# Designing a minibinder for a Haloferax DarT domain-containing protein

The target is a DarT domain-containing protein from Haloferax.

Target sequence: MTTKSIPTKYRKSEGQYVFHTTETENIDSILDKGVDPMYETGPDTTAAADVLSHLAPNEPFPFDRTTVAYCHTDSEYVGWLIEQQQQDHGFISDNSYAVIDVTKIDAPKYISDMKIVSDLIDYKYGGSNVMLCFDTAREALAAYRESIQPVDSPSDIETYDSGIKDSHPELIVSGIIPPEAIVDVLD

Starting binder sequence: MSGFKTVIILLERLEKMSKEELKEFIKEKFGSPEDLAKYVSNRAKEEGLDTEKALKKLSEILKEYQK

In silico complex, binder last:
């Protein structure tokens, strides 16, 4: 996996900086108004919500995936996404990555492992088990519930470990990310 | 938007496989190249990816598989 270099201060930030993906055309609006999760819902958010409602229709979660904002916590993954976007034959749209200072977000925050949600989606559609970490959808669902932790400070992000192979932590923000939390844009 | 980009990761892993590894992987995990293509199409759409470009990339990988 080839990755683009991310500025060192954002790579070694002890959980302070996370990365919100948005379409480049939206970046001026986000810099002005912040990230409003009610206007940032994408198709992968819908697929995950559908899978969870199918597998666990009566089981509560601390957040609704269709009403929250997401940020990557892994700067190496973001660097890889930027490089994929720049390839002539890449299939990622023109995205920008807003660098978010977690300490400036007042809304409730959680961290979870997106890899588990990806596995859950595969079970619904009879996908391949090359990417699967669990033997059954029920095991994956239980692991997903256990992977969700509240975030009170950057150290909760820094020390997060879901214990799974190919882990992809994501910060979940149950509310607006204010524009003053956006400290840079990478593309 | 966010999310784990399963299709991109899968395609990168497939590119790094030897011809023998790729044949065995497709047979074992998907059954056929056509079933692999269907999976990629469906997941790319769900991940908000350009489905045509994802399938084009897969087609390039499968050309090496057939040689």
């Amino acid at each position: 996996m080839t990755t683009k270099s991310i500025p060192t201060k954002y790579r070694k930030s002890e959980g302070q900086y996370v990365f919100h993906t948005t379409e480049t055309e939206n970046i001026d609006s986000i810099l002005d108004k912040g990230v409003d999760p009610m206007y940032e819902t994408g198709p992968d958010t819908t697929a995950a919500a559908d899978v969870l409602s199918h597998l666990a229709p009566n089981e509560p979660f601390p957040f609704d995936r269709t009403t929250v904002a997401y940020c990557h916590t892994d700067s190496e993954y973001v660097g890889w996404l930027i490089e994929q976007q720049q390839q002539d034959h890449g299939f990622i749209s023109d995205n920008s990555y807003a660098v978010i200072d977690v300490t400036k977000i007042d809304a409730p925050k959680y961290i979870s492992d997106m890899k588990i949600v990806s596995d859950l989606i595969d079970y619904k559609y009879g996908g391949s088990n090359v990417m699967l970490c669990f033997d059954t959808a029920r095991e994956a669902l239980a692991a997903y519930r256990e992977s969700i932790q509240p975030v009170d400070s950057p150290s909760d992000i820094e020390t997060y470990d879901s214990g799974i192979k190919d882990s992809h932590p994501e910060l979940i923000v149950s509310g607006i990310i204010p524009p003053e939390a956006i400290v840079d844009v990478l593309d | 938007m966010s999310g784990f980009k399963t299709v991109i990761i899968l395609l990168e892993r497939l590119e790094k496989m030897s011809k023998e590894e790729l044949k065995e992987f497709i047979k074992e995990k998907f059954g056929s190249p056509e079933d692999l293509a269907k999976y990629v199409s469906n997941r790319a759409k769900e991940e908000g990816l350009d489905t045509e470009k994802a399938l084009k990339k897969l087609s390039e990988i499968l050309k090496e598989y057939q040689k």

Every structure and outcome here is predicted, and nothing rests on a binding measurement.

## Helix 3 and the target's Asp122

The first variant puts phenylalanine in place of the binder's Lys5, phenylalanine in place of Tyr39 and isoleucine in place of Leu49. The combination is computed to be neutral. Phe5 adds packing against the target's Leu81 and Ile92, while Phe39, lacking a hydroxyl, gives up a hydrogen bond to the target's Asp122. These effects may cancel, and the starting sequence remains the working design.

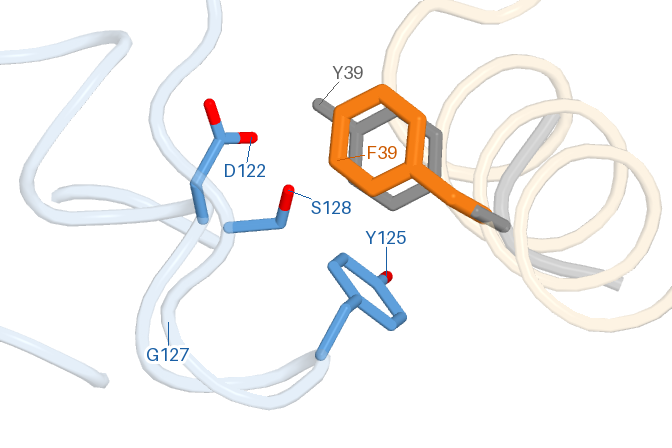
Phenylalanine in place of Tyr39 near the target's Asp122 and Tyr125, with the old side chain gray, the new one orange and target residues blue. Here and below, any dashes link polar atoms that lie close in one sampled model; the text counts only contacts that most of the models share.

Methionine in place of Arg43, with histidine in place of Glu47, is inferior by the score and is dropped. Arg43 had formed a salt bridge with the target's Asp122 and hydrogen bonds with its Ser118, whereas Glu47 had no stable contact. Methionine cannot reproduce those polar interactions, but the variant has no reliable pose, so the cause is uncertain.

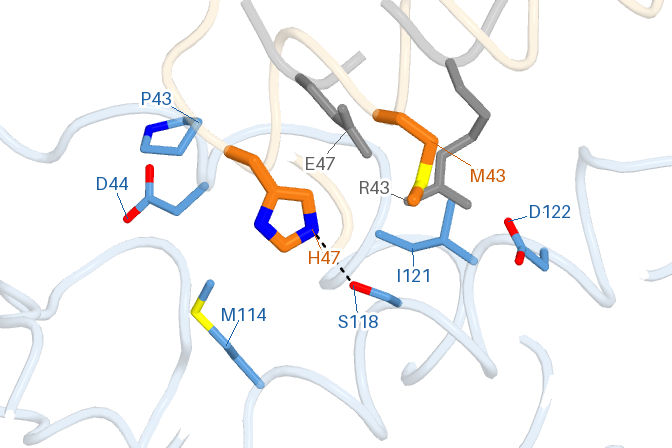
Methionine in place of Arg43 and histidine in place of Glu47, with the target's Asp44, Ser118, Ile121 and Asp122.

## Helix 1 and the target's Tyr77 and Trp80

Tyrosine in place of Glu12 and valine in place of Lys57 are computed to be strongly favorable, and this becomes the working design. Glu12 had touched only the target's Trp80. Tyr12 packs against the target's Glu76, Tyr77 and Trp80 and hydrogen-bonds to the Tyr77 backbone. An aromatic ring plausibly suits this surface better than a carboxylate does. Val57 simply keeps lysine's contact with the target's Phe91.

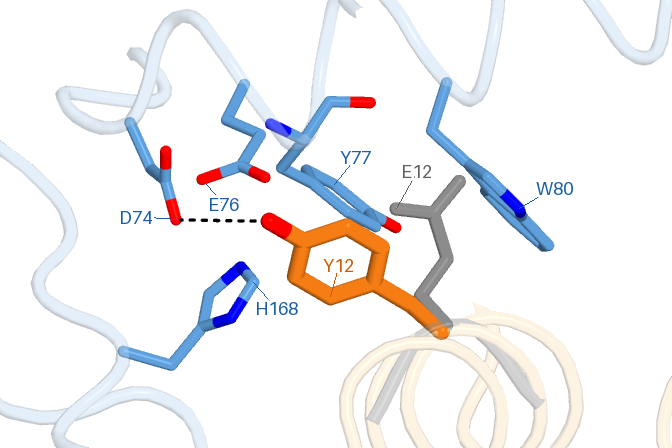
Tyrosine in place of Glu12 beside the target's Glu76, Tyr77 and Trp80, with the old binder laid onto the new pose.

Next come glutamine in place of Ser2, serine in place of Tyr12 and tyrosine in place of Glu46, which together are far inferior by the score. Tyr46 packs on the target's Tyr125 and Gln2 stays against its Thr21 and Tyr70, but little Ser12 holds none of the ring's contacts and the binder shifts. The lost ring is the likeliest cause, and the variant is discarded.

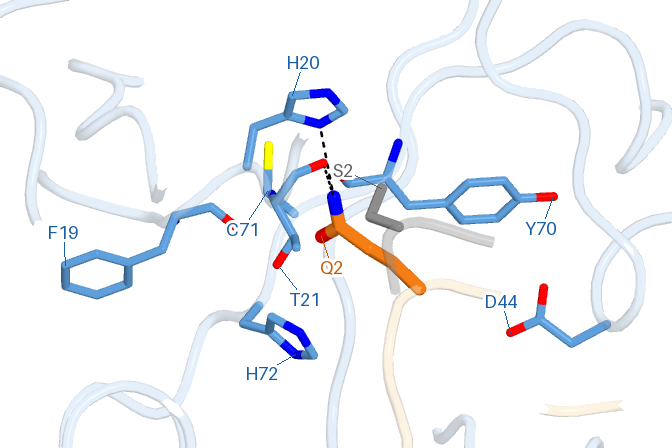
Glutamine in place of Ser2, near the target's Thr21, Tyr70 and His72.

## The N-terminal loop and helix 4

With proline in place of Gly3 and isoleucine in place of Lys53, the result is computed to be strongly unfavorable and is not kept. Gly3 had only grazed the target's Thr21, while Lys53 lay against its His89, Gly90 and Phe91. Proline may restrict the loop, or isoleucine may lack lysine's reach, but no dependable pose emerges to tell us.

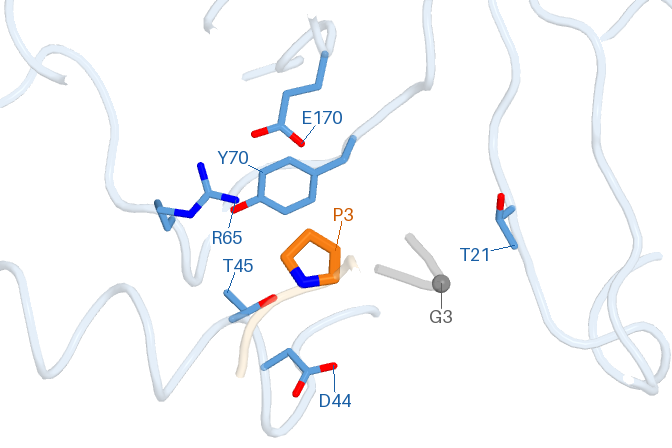
Proline in place of Gly3 near the target's Thr21 and Tyr70, with the variant laid onto the earlier pose.

Methionine in place of Leu10, proline in place of Arg43 and lysine in place of Val57 leave the score about level, so the working design stands. Met10 reaches the target's Leu132, Pro43 loses the salt bridge to its Asp122, and Lys57 still touches its Phe91. Arg43 is apparently dispensable in this combination. The harmless return of Lys57 also suggests that Tyr12 supplied the earlier gain.

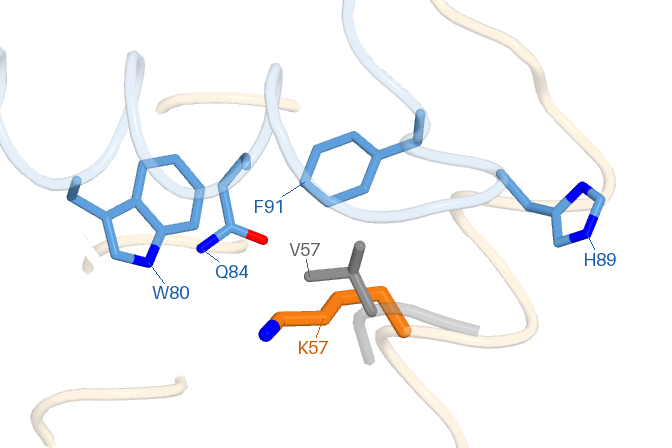
Lysine in place of Val57, near the target's Trp80, His89 and Phe91.

## Around the target's Ser118

A variant with glutamine in place of Leu10, lysine in place of Glu15 and isoleucine in place of Glu46 is superior by the score and takes over as the working design. Leu10 had no lasting contact, but the amide of Gln10 hydrogen-bonds to the target's Ser118, and the side chain packs on its Met131. Ile46 rests on the target's Tyr125, which glutamate only brushed, and Lys15 keeps the contact with its Trp80. Any of these edits could contribute.

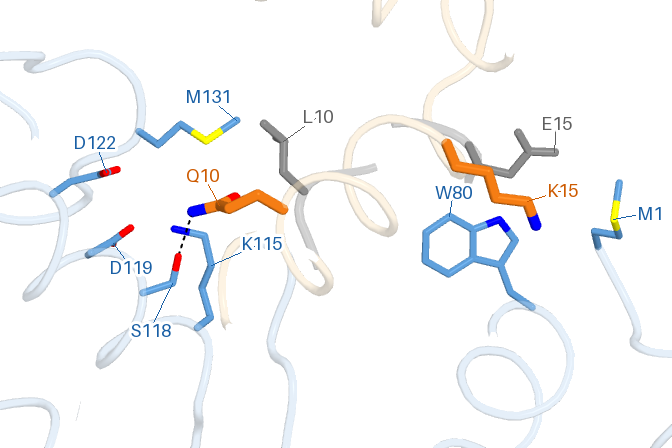
Glutamine in place of Leu10 and lysine in place of Glu15, with the target's Trp80, Ser118 and Met131.

Putting methionine in place of Phe25 and asparagine in place of Arg43 is computed to be unfavorable, and neither edit is kept. The shorter Asn43 loses the target's Ser118, Ile121 and Asp122. The target's Met131 also loses the binder's residue 25, Gln10 and Phe30. Since proline was tolerated at position 43, this wider loosening may matter more than the salt bridge alone.

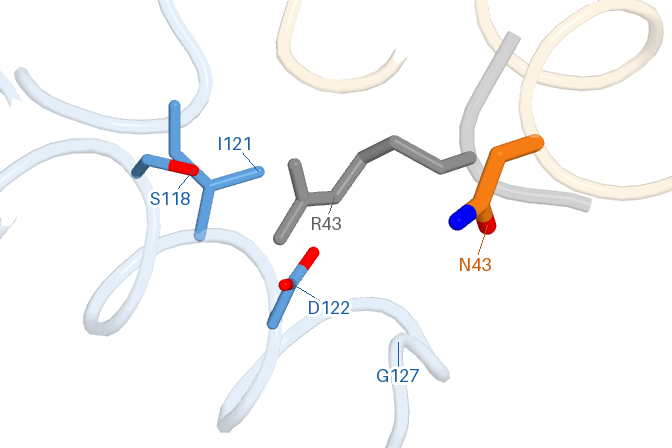
Asparagine in place of Arg43, with the target's Ser118, Ile121, Asp122 and Gly127.

## Along helix 1

Isoleucine in place of Phe4, tryptophan in place of Ile9 and aspartate in place of Tyr12 give a rejected variant, far inferior by the score. Ile4 still touches the target's Met114, and residue 9 moves from the target's His168 to its Trp80 as the binder repositions. Asp12 holds nothing steadily. A short acid probably makes a poor substitute for a ring beside the target's Glu76.

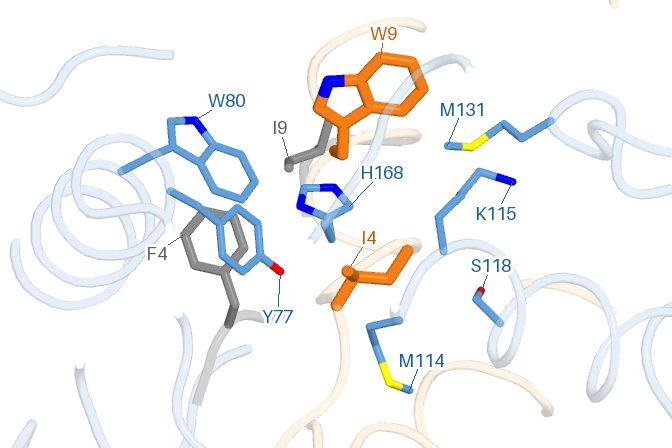
Isoleucine in place of Phe4 and tryptophan in place of Ile9 near the target's Trp80, Met114 and His168, with the old binder laid onto the new pose.

Proline in place of Lys5 and tyrosine in place of Lys15 are computed to be favorable, and both enter the working design. Pro5 packs on the target's Thr45, where lysine had no regular partner, and may also stiffen the approach to helix 1. Tyr15 keeps the target's Trp80 and adds its Met1, perhaps because a ring offers a broader packing surface.

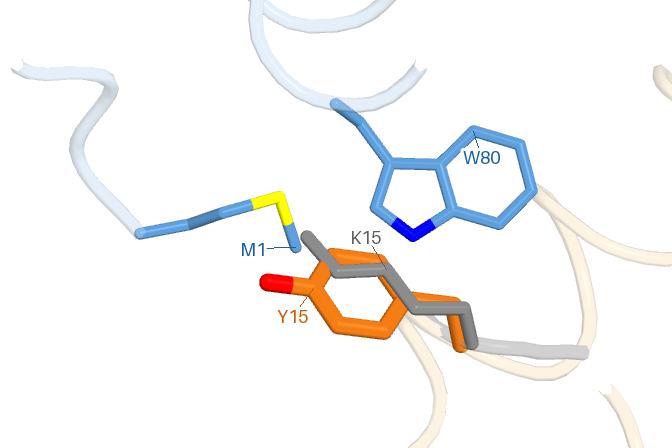
Tyrosine in place of Lys15, beside the target's Met1 and Trp80.

The score hardly moves with tyrosine in place of Ile9 and phenylalanine in place of Leu49, so neither is adopted. Tyr9 gains hydrogen bonds to the target's backbone at Asp166 and Ser167 but leaves its Met114, and the binder's Tyr12 loses its hydrogen bond. Phe49 meets the target's Phe91 as leucine did. This looks like an even trade.

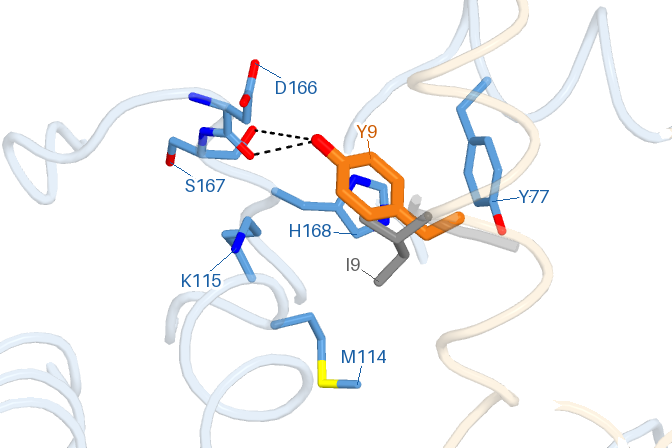
Tyrosine in place of Ile9, among the target's Tyr77, Met114, Asp166, Ser167 and His168.

Leucine in place of Ile8, paired with phenylalanine in place of Tyr12, is computed to make little difference, and the working design is unchanged. Leu8 exchanges the target's Trp80 for its Leu81 and Ile92. Phe12 preserves tyrosine's packing without the hydrogen bond, suggesting that the ring matters more than the hydroxyl.

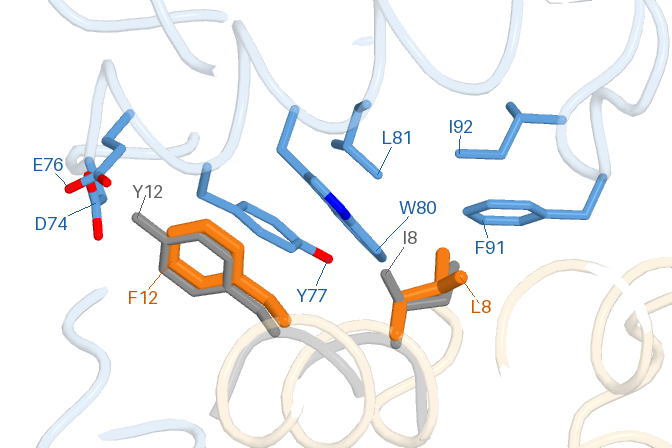
Phenylalanine in place of Tyr12 and leucine in place of Ile8, with the target's Tyr77, Trp80, Leu81 and Phe91.

Tryptophan in place of Tyr15 and methionine in place of Leu49 come out about even by the score and are not carried forward. Trp15 stays on the target's Trp80, swapping its Met1 for Thr2 and Glu76. Met49 keeps the contact with the target's Phe91. Both sites seem to accept more than one large, mostly nonpolar side chain.

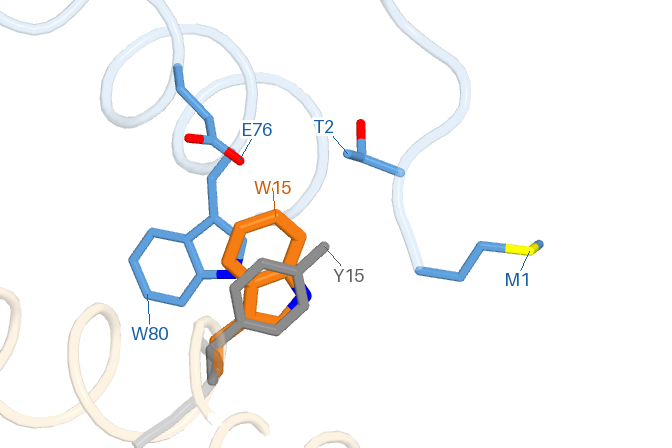
Tryptophan in place of Tyr15, near the target's Met1, Thr2, Glu76 and Trp80.

## The target's Thr45 and Phe91

Serine in place of Pro5, proline in place of Leu49 and glutamate in place of Ala54 are computed to be strongly unfavorable and are set aside. Residue 5 releases the target's Thr45, residues 49 and 54 release its Phe91, and the binder shifts. Its Leu11 leaves that ring too. Losing nonpolar cover on the target's Phe91 may explain much of the drop.

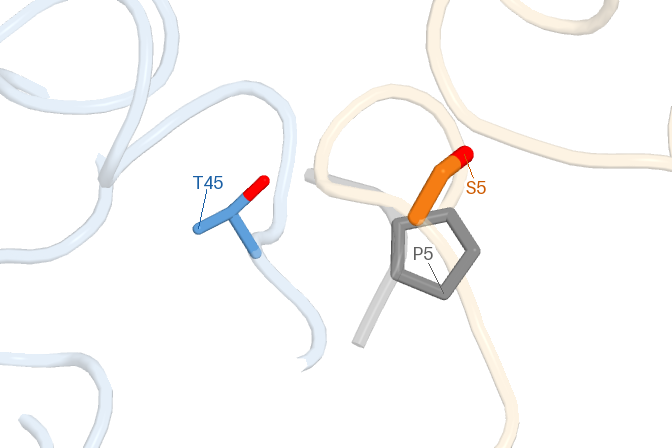
Serine in place of Pro5, with the target's Thr45.

## From the target's Trp80 to its Met131

Leucine in place of Gln10, together with asparagine in place of Tyr12, is far inferior by the score and goes no further. The binding mode cannot be modelled with confidence. Leucine cannot make glutamine's hydrogen bond to the target's Ser118, and asparagine lacks the ring that lay on its Tyr77 and Trp80, so both edits are suspect.

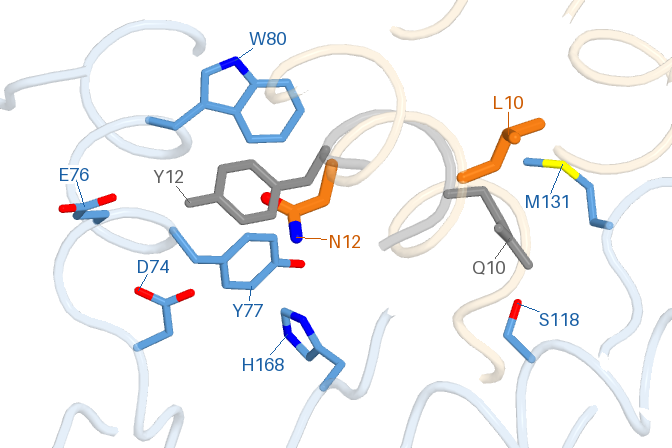
Asparagine in place of Tyr12 and leucine in place of Gln10 near the target's Tyr77, Trp80 and Ser118, with the variant laid onto the earlier pose.

Combining leucine in place of Gln10 with glutamate in place of Ile46 is computed to be strongly unfavorable, so the working design holds. These original residues still touch the target's Met131 and Tyr125, respectively, but the hydrogen bond to its Ser118 disappears. The binder's Tyr39 and Arg43 also lose some packing. Gln10, Ile46 or both therefore appear valuable.

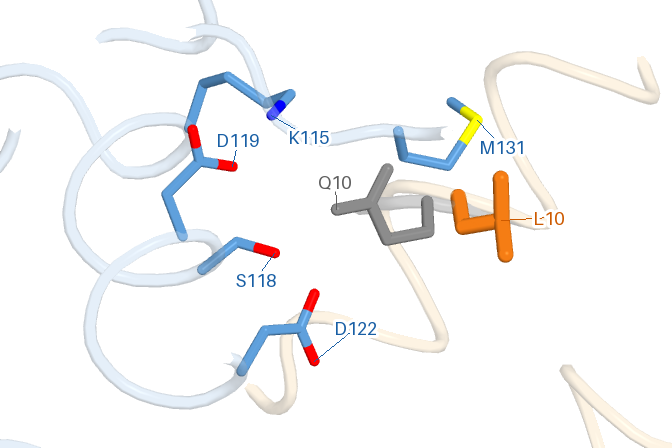
Leucine in place of Gln10, near the target's Ser118, Asp122 and Met131.

Asparagine in place of Tyr12, glutamate in place of Tyr15 and phenylalanine in place of Tyr39 make a far inferior variant by the score, and it is discarded. No trustworthy pose is found. Phe39 appeared earlier in a neutral variant, so removing the rings that covered the target's Trp80 is the likelier problem.

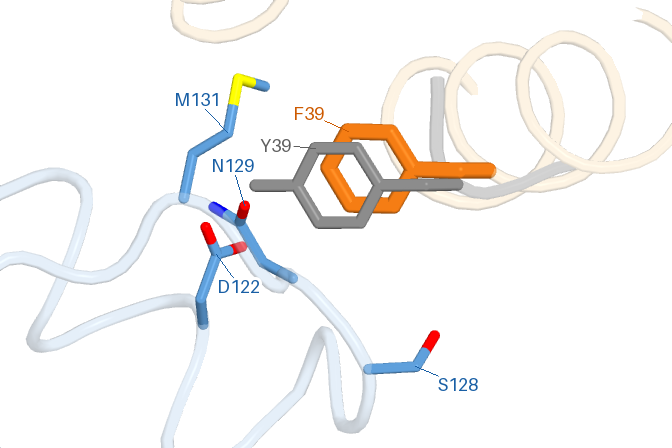
Phenylalanine in place of Tyr39, near the target's Asp122 and Met131.

Glutamate in place of Tyr15, this time with asparagine in place of Ser32, is computed to be strongly unfavorable and is not retained. Residue 32 has no steady target contact either way. Glu15 lets go of the target's Met1 and Trp80, and the binder moves. That points to position 15, although glutamate there did touch the target's Trp80 in an earlier working design.

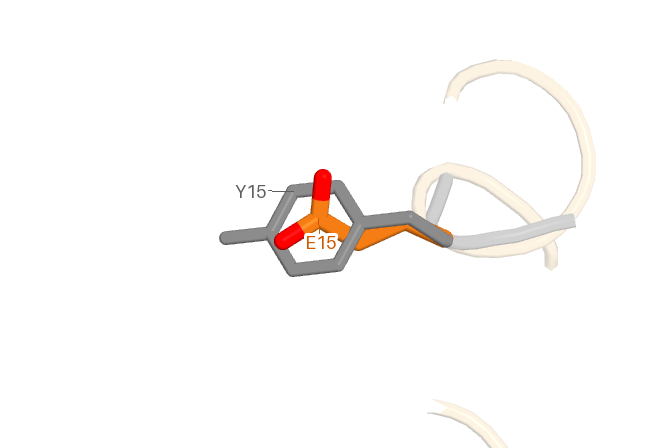
Glutamate in place of Tyr15, with the old binder laid onto the new pose and no target residue close enough to draw.

## The whole interface

The best design is the working design carrying Pro5, Gln10, Tyr12, Tyr15, Ile46 and Val57. It is far superior to the start by the score, and its interface is predicted with confidence.

Final binder sequence: MSGFPTVIIQLYRLYKMSKEELKEFIKEKFGSPEDLAKYVSNRAKIEGLDTEKALKVLSEILKEYQK

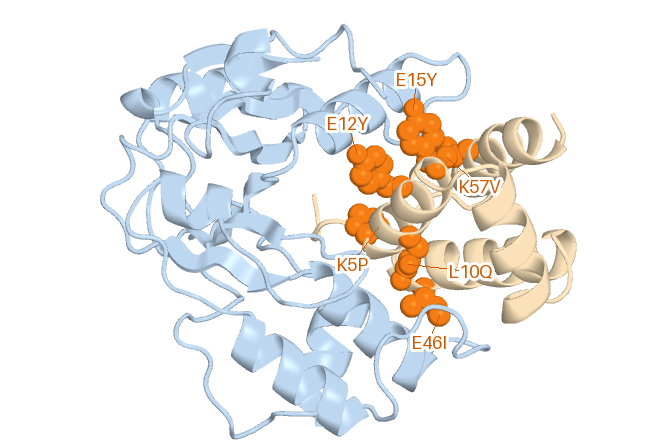
The final complex, with the target pale blue, the binder pale orange and side chains that differ from the start as orange spheres.

The predictions favor aromatic side chains on helix 1 against the target's Tyr77 and Trp80: tyrosine or phenylalanine at binder position 12, and tyrosine or tryptophan at 15. They also favor nonpolar packing on the target's Phe91 from binder positions 8, 11 and 49, with several shapes tolerated at 49.

Elsewhere, the favored combination has Gln10 hydrogen-bonding to the target's Ser118, Ile46 on its Tyr125 and Pro5 on its Thr45, although none was tested alone. Arg43 suits the target's Asp122 but does not appear essential.

The predictions argue most clearly against small polar or acidic residues at binder position 12. Glutamate at 15, and proline at 3 or 49, also appear in strongly unfavorable variants and are best avoided, bearing in mind that each came with other edits.